# Fitting a nanobody to a helix and loop on a hydrolase

A surface that mixes charged and greasy side chains poses a chemical problem: a binder must cover the nonpolar parts while leaving the polar groups with partners or with water. The site on this hydrolase was such a surface, a helix carrying leucine, methionine, arginine and acidic residues, followed by a loop with both polar and hydrophobic groups.

Target sequence: METDYKIIAVDFDGTLCYSNWPDLGAPNKTLIEYLIKEKAAGNKLILWTCRAGQALMDATRWCEDHGVSFDAVNDNLPEIVELYGNNSRKITCDLYIDDRSVYIDAMGNLQGAAL

Starting nanobody: EVQLQASGGGLVQPGGSLRLSCAASGITVSTSLMSWYRQAPGKQREVVATITTAGITHYQDSVEGRFTISRDMAKNTVYLQMNSLKPEDTAVYFCNALRYSGGPSDYWGQGTQVTVSS

This is the structural model for those sequences.
């Protein structure tokens, strides 16, 4: 299924914020500028984080303080849930941005900093 | 000038309900991250509930399931519906707005007292 826009899932700790959990840290300014541009272009952002409760509220406020607002947090966008008629634990997105990831390239090879 | 006018506090028995209102002027609630904070005597101010610019709500663990944050765009007002109130909810409640406009801007309302006591 295809939307008219991209859905970008992004992690907080070690990705958006160089935090020393539970403490906040320096912003990843390059990533923040990218996300602001993507949102301005009509694309949607999901915060995909292990944070919960107070720590999640701190992260959400930190992101908005830096100009980044999310269309969903640890959840599918509402229109995706409606489209499929269910809400899987794994989110639907076009791109994952996470400092702890490995991906499969077009040739079928594993790629990523942790390899 | 940004003004946040909090109201709706009062004295209530345990198990009761109150609805707090935060009427905003000089700022638009739909384009700001809006929060309710509370401060009990001798304690630090703590966030209770947040509603993001996208309308996503978050709650402190101790109030989740009992409190509901909402907003009315037509009235430019944010609400905190407080149900099943407990003595530990006794505090001064404050409305806060965070607006990003070329840099963060943080605004506070005057507090409204909530007292839960038999």
């Amino acid at each position: 299924m295809e939307t008219d826009y991209k859905i970008i899932a992004v992690d907080f700790d070690g990705t958006l914020c160089y935090s020393n959990w539970p403490d906040l840290g320096a912003p990843n300014k390059t990533l923040i500028e990218y996300l602001i541009k993507e949102k301005a272009a009509g694309n949607k952002l999901i915060l995909w984080t292990c944070r919960a409760g107070q720590a999640l509220m701190d992260a959400t406020r930190w992101c908005e303080d830096h100009g980044v607002s999310f269309d969903a947090v640890n959840d599918n966008l509402p229109e995706i849930v409606e489209l499929y008629g269910n809400n899987s634990r794994k989110i639907t997105c076009d791109l994952y941005i996470d400092d702890r990831s490995v991906y499969i390239d077009a040739m079928g090879n594993l790629q990523g900093a942790a390899l | 000038e940004v003004q946040l006018q909090a109201s709706g506090g009062g004295l209530v028995q345990p198990g009761g309900s109150l609805r707090l209102s935060c009427a905003a002027s000089g700022i638009t609630v739909s384009t700001s991250l809006m929060s309710w904070y509370r401060q009990a005597p001798g304690k630090q101010r703590e966030v209770v509930a947040t509603i993001t610019t996208a309308g996503i709500t978050h709650y402190q663990d101790s109030v989740e399931g009992r409190f509901t944050i909402s907003r009315d765009m037509a009235k430019n007002t944010v609400y905190l519906q407080m149900n099943s109130l407990k003595p530990e909810d006794t505090a001064v409640y404050f409305c806060n707005a965070l607006r990003y406009s070329g840099g963060p801007s943080d605004y506070w309302g005057q507090g409204t007292q909530v007292t839960v006591s038999s």

Residues are numbered sequentially along each chain, not by an antibody scheme. All structures and binding effects described here came from computation, and none was measured in an experiment. Each variant was built on, and compared with, the best design so far, called the baseline.

## 1. L33T + H58A

The binder's L33, in CDR1, lay against the target's T60 and E64, while its H58, in CDR2, covered the target's L56, M57, T60 and V73. The swaps brought a predicted loss, and the starting design remained the baseline. No reliable binding pose emerged. Both side chains had shrunk, probably leaving less surface to bury.

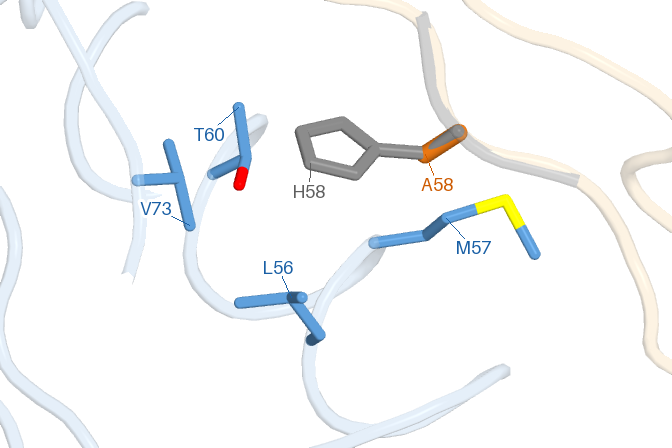
H58A near target L56, M57, T60 and V73, with the variant laid onto the baseline's pose (old side chain gray, new one orange, target residues blue). In every panel, a dashed line is a polar contact in that particular model; a bond that most other predictions lack is treated as absent in the text.

## 2. Y100W + D106G

In the binder's CDR3, Y100 rested on the target's H66 and G67, and D106 formed a salt bridge with the target's R61. Predicted affinity decreased. The variant could not be placed with confidence, so the cause could have been the larger ring, the missing carboxylate or both.

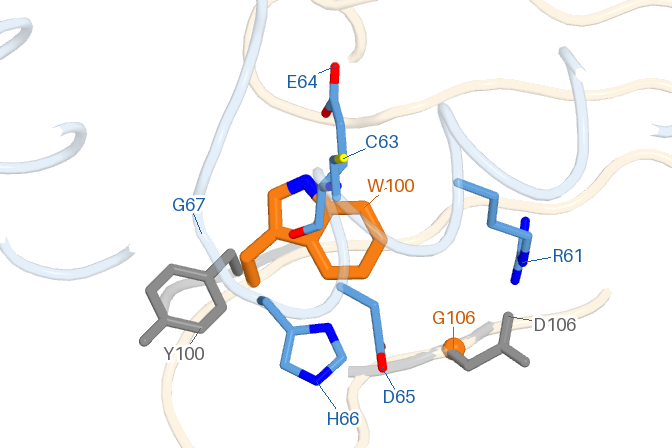
Y100W + D106G near target R61 and C63 through G67, with the variant laid onto the baseline's pose.

## 3. I56F + Y100R

The binder's I56, in CDR2, touched the target loop at D71, A72 and V73, and Y100 met the target's H66 and G67. The result was a predicted loss, with no dependable pose. Phenylalanine may have been too bulky beside the loop, although its effect could not be separated from the arginine's.

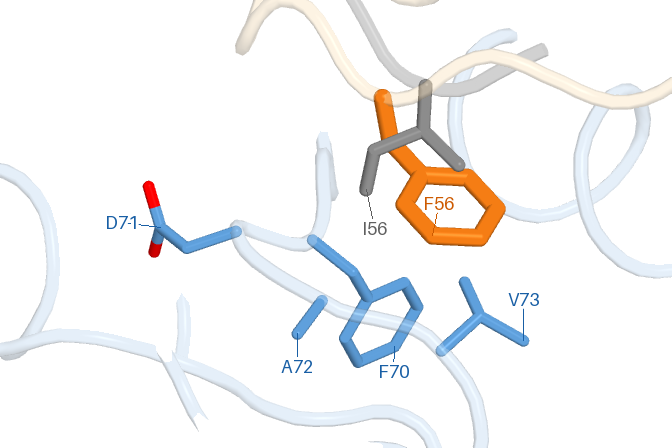
I56F beside target F70, D71, A72 and V73.

## 4. N96Y + P104F

The binder's N96 hydrogen-bonded to the target's R61, and its P104 leaned on the target's D65. Making both of these CDR3 residues aromatic decreased predicted affinity. The pose was uncertain, but large rings may have been poor replacements for compact residues facing charged groups.

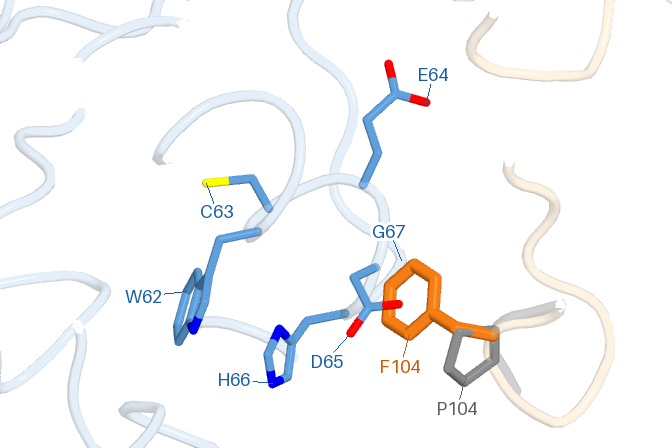
P104F near target W62 through G67, with the variant laid onto the baseline's pose.

## 5. H58N + L98Y

The binder's H58 covered the target's L56, M57, T60 and V73, and L98 in CDR3 lay across the target's R61, E64 and D65. A predicted loss followed, again without a trustworthy pose. Asparagine lacks histidine's flat ring and tyrosine is bulkier than leucine, so either could have disturbed the fit.

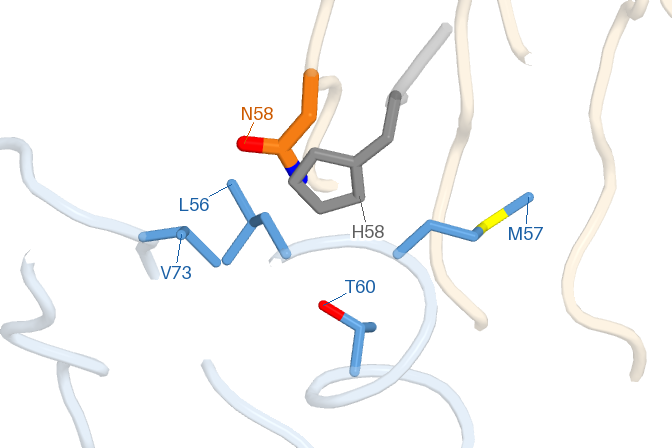
H58N with target L56, M57, T60 and V73.

## 6. Y100N + D106T

Small polar residues replaced the binder's Y100, which touched the target's H66 and G67, and D106, the partner of the target's R61. Predicted affinity decreased, and the baseline stayed. No clear pose was available to explain this, though the variant had given up both an aromatic surface and a charge.

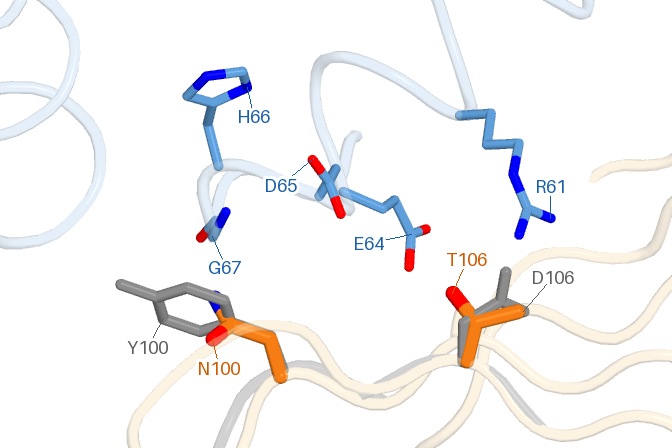
Y100N + D106T near target R61 and E64 through G67, with the variant laid onto the baseline's pose.

## 7. I56G + L98R

The binder's I56 sat against the target's D71, A72 and V73, and its L98 against the target's R61, E64 and D65. This pair produced a large predicted gain and became the baseline.

G56 now made a backbone-to-backbone hydrogen bond with the target's F70. R98 formed a salt bridge with the target's D65 and lay against R61, despite their like charges. The binder's L33 and T50 picked up the target's M57, and its V47 reached Q54. Meanwhile, the binder's N96 lost its bond to the target's R61, and Y100 left H66 and G67.

Glycine probably let the two backbones approach, while arginine supplied a countercharge that leucine could not. Neither swap was tested alone, so the credit belonged to the pair.

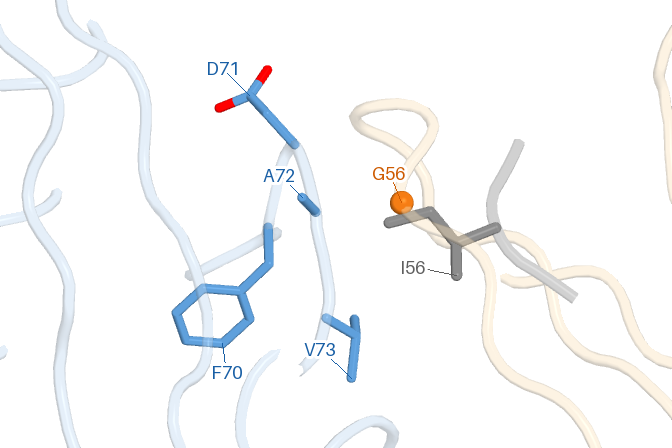
I56G beside target F70, D71, A72 and V73.

## 8. L33T + T53S

The binder's L33 now touched the target's M57, T60, R61 and E64. In CDR2, T53 hydrogen-bonded through its backbone to the target's E64 and S69, and through its side chain to E64. Predicted affinity decreased sharply, and no reliable pose remained. Serine keeps threonine's hydroxyl, which made the loss of leucine's packing the likelier, though unproven, cause.

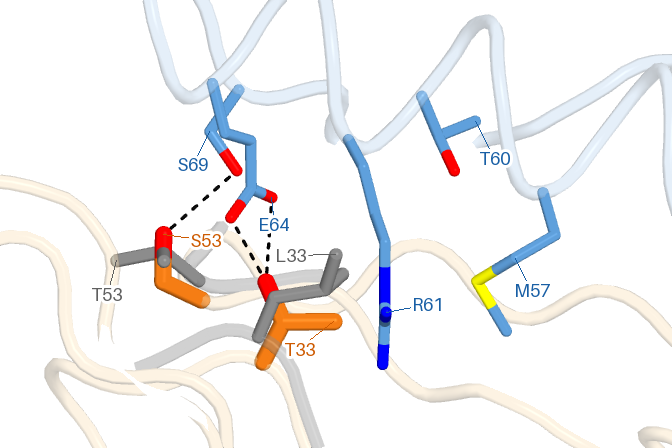
L33T + T53S with target M57, T60, R61, E64 and S69.

## 9. S35G + Y100D

The binder's S35, in CDR1, only grazed the target's M57, while Y100 rested on the target's D65. The predicted loss was large. Neither new residue kept a steady contact, and the binder's V47 lost the target's Q54 and M57, while its H58 also lost M57. The new aspartate may have been repelled by the target's D65, and glycine may have loosened the binder's fold.

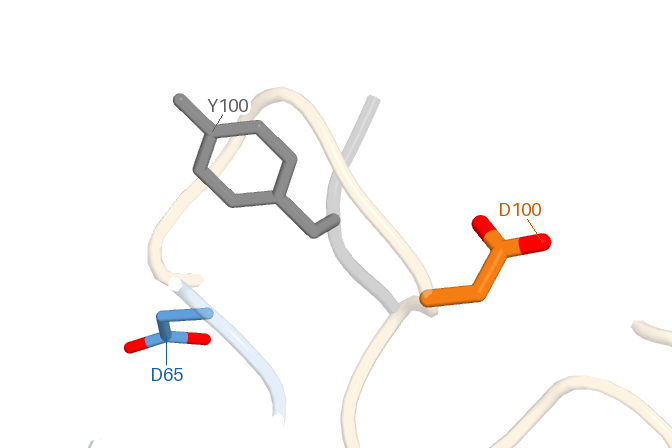
Y100D with target D65.

## 10. T52L + T53S

In CDR2, the binder's T52 hydrogen-bonded to the target's S69 and to the backbone of F70, and T53 bonded to the target's E64 and S69. Predicted affinity increased, and both swaps were carried forward.

L52 packed against the target's T60, E64 and F70. S53 kept the backbone bonds, and its hydroxyl now reached the target's S69 as well as E64. The binder's H58 gained packing on the target's T60, while L33 drew away from M57 and T60. The swaps plausibly cooperated, with leucine filling space between helix and loop as serine took over the bond to S69. T53S had also appeared in losing variant 8, so it was no guarantee of a gain.

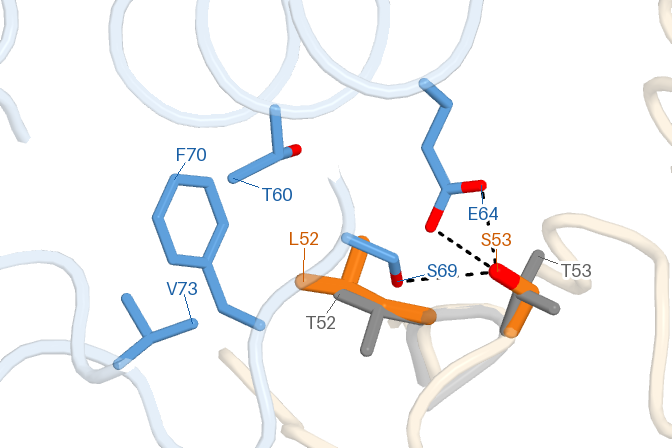
T52L + T53S with target T60, E64, S69, F70 and V73.

## 11. S32L + L33T

In CDR1, the binder's S32 had no lasting contact, and L33 lay on the target's R61 and E64. A large predicted loss resulted, with no convincing pose. Shortening residue 33 may have weakened packing on the helix, while the new leucine could have disturbed CDR1.

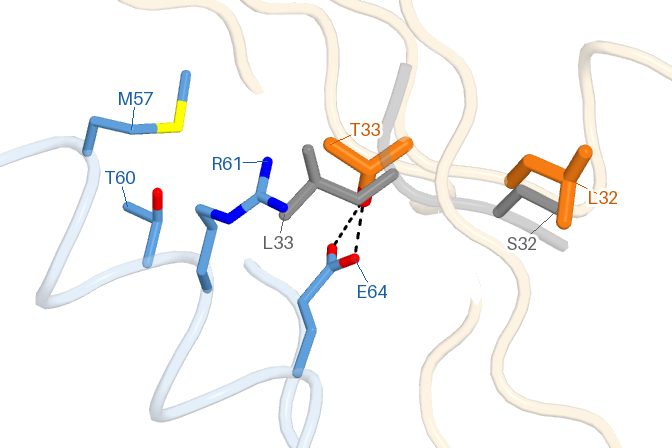
S32L + L33T with target M57, T60, R61 and E64.

## 12. L33T + M34Q

The binder's L33, on the target's R61 and E64, was changed along with M34, which made no steady contact. Predicted affinity decreased.

T33 touched and hydrogen-bonded to the target's E64 but no longer reached R61, and Q34 found no partner. The binder's G56 added a backbone bond with the target's D71, and Y100 bonded to and packed on E64. These additions evidently did not suffice. Lost leucine packing may have mattered, as may a polar residue at position 34, which usually faces the nanobody's core.

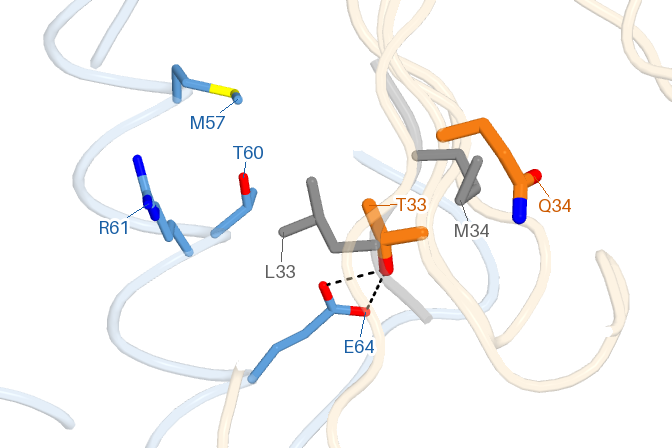
L33T + M34Q with target M57, T60, R61 and E64.

## 13. T57K + D106K

The binder's T57, in CDR2, just brushed the target's V73, and D106 by now had no steady target contact. The two lysines caused a large predicted loss and left the pose unresolved. The old contacts did not explain this, although extra positive charge near the binder's R98 and the target's R61 was one possibility.

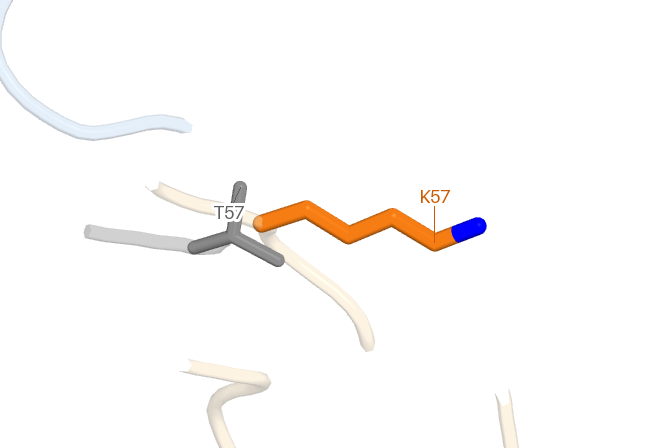
T57K, with no target residue close enough to be drawn.

## 14. H58L + Y100H

The binder's H58 covered the target's L56, M57, T60 and V73 and also hydrogen-bonded to T60. Y100 rested on the target's D65. This variant showed a predicted loss.

L58 touched the same residues but could not make the hydrogen bond. H100 packed on the target's E64 and D65, and the binder's P104 regained D65. Histidine's combination of a flat ring and polar nitrogens may suit position 58, though the second swap could also have contributed.

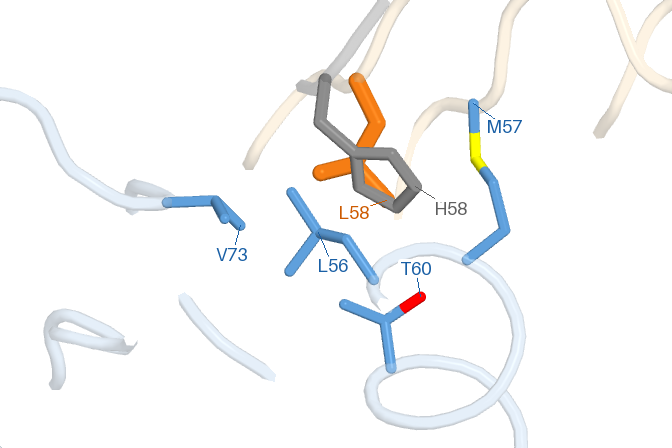
H58L with target L56, M57, T60 and V73.

## 15. S53T + G56V

The binder's S53 hydrogen-bonded to the target's E64 and S69, and G56 paired with the backbone of the target's F70. With both made β-branched, predicted affinity decreased steeply, and no secure pose was found. Threonine at 53 had been compatible with the gain in variant 7, so suspicion fell more on valine crowding the backbone contact.

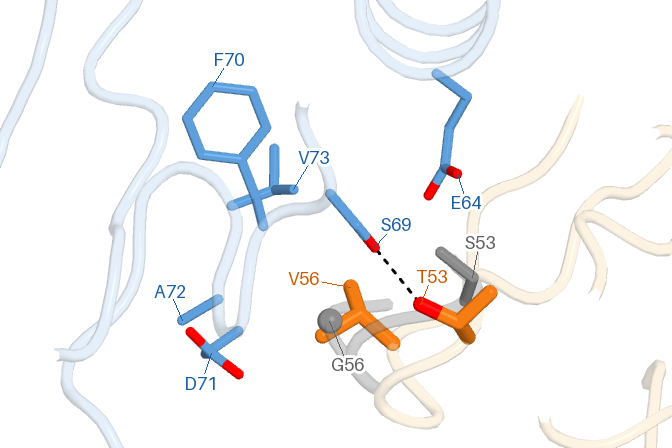
S53T + G56V with target E64 and S69 through V73.

## 16. L33T + G103P

The binder's L33 lay on the target's R61 and E64, while G103 in CDR3 had no regular contact. The outcome was a predicted loss.

T33 hydrogen-bonded to the target's E64 without leucine's packing, and P103 made no steady contact. The binder's Y37 gained the target's M57 as T50 lost it, G56 added a backbone bond with the target's D71, and Y100 reached E64. As in variant 12, a hydrogen bond seemed a poor trade for leucine, although proline may also have constrained CDR3.

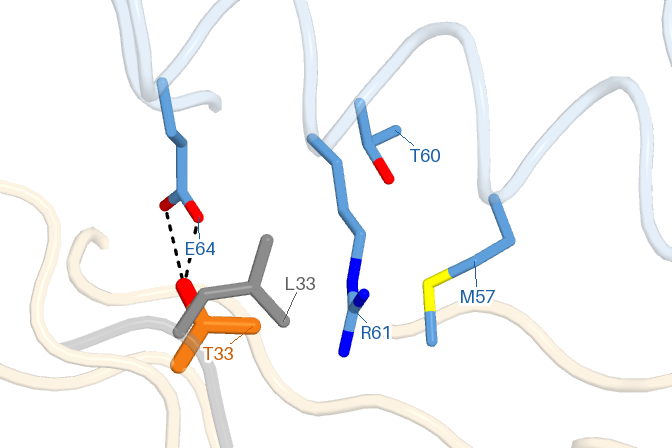
L33T with target M57, T60, R61 and E64.

## 17. L52T + R98L

These swaps restored two starting residues. The binder's L52 had packed on the target's T60, E64 and F70, and R98 had lain against the target's R61 while pairing with D65. The predicted loss was large, and the pose became unreliable. G56 and S53 were still present, suggesting that they needed the leucine's packing, the salt bridge or both.

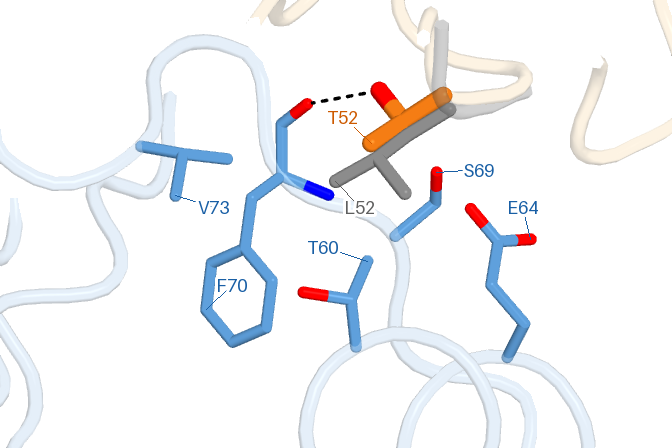
L52T with target T60, E64, S69, F70 and V73.

## What this target wants from a binder

The best design was variant 10, carrying T52L + T53S + I56G + L98R. It had a confidently modelled interface and a large predicted gain over the start.

Final nanobody: EVQLQASGGGLVQPGGSLRLSCAASGITVSTSLMSWYRQAPGKQREVVATILSAGGTHYQDSVEGRFTISRDMAKNTVYLQMNSLKPEDTAVYFCNARRYSGGPSDYWGQGTQVTVSS

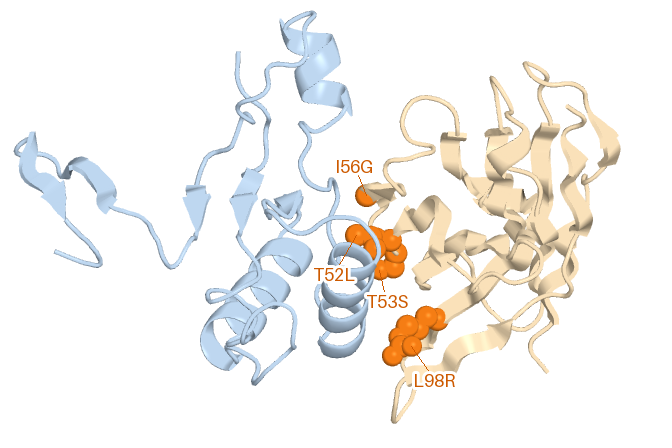
The final complex, with the target pale blue, the binder pale orange and the side chains that differ from the start as orange spheres.

The predictions favored a close fit between CDR2 and the target's helix and loop. That meant leucine at binder position 52 against the target's T60, E64 and F70, a small hydroxyl at 53 for E64 and S69, and glycine at 56 beside the backbone of F70. The binder's A54 also fitted against the target's S69, F70 and D71, and histidine at 58 both covered the patch around L56, M57 and V73 and bonded to T60.

Along the helix, the predictions favored arginine at binder position 98 to pair with the target's D65, tyrosine at 100 resting on that same residue, and leucine at 33 against R61 and E64. The binder's V47 and T50 covered the target's M57.

Every swap came in a pair, so individual preferences remained inferences. With that caution, the predictions argued against bulk at binder position 56, threonine at 33, replacing H58, an acid at 100, and lysines at 57 and 106 together. They also showed that new hydrogen bonds did not ensure a predicted gain when existing packing was given up.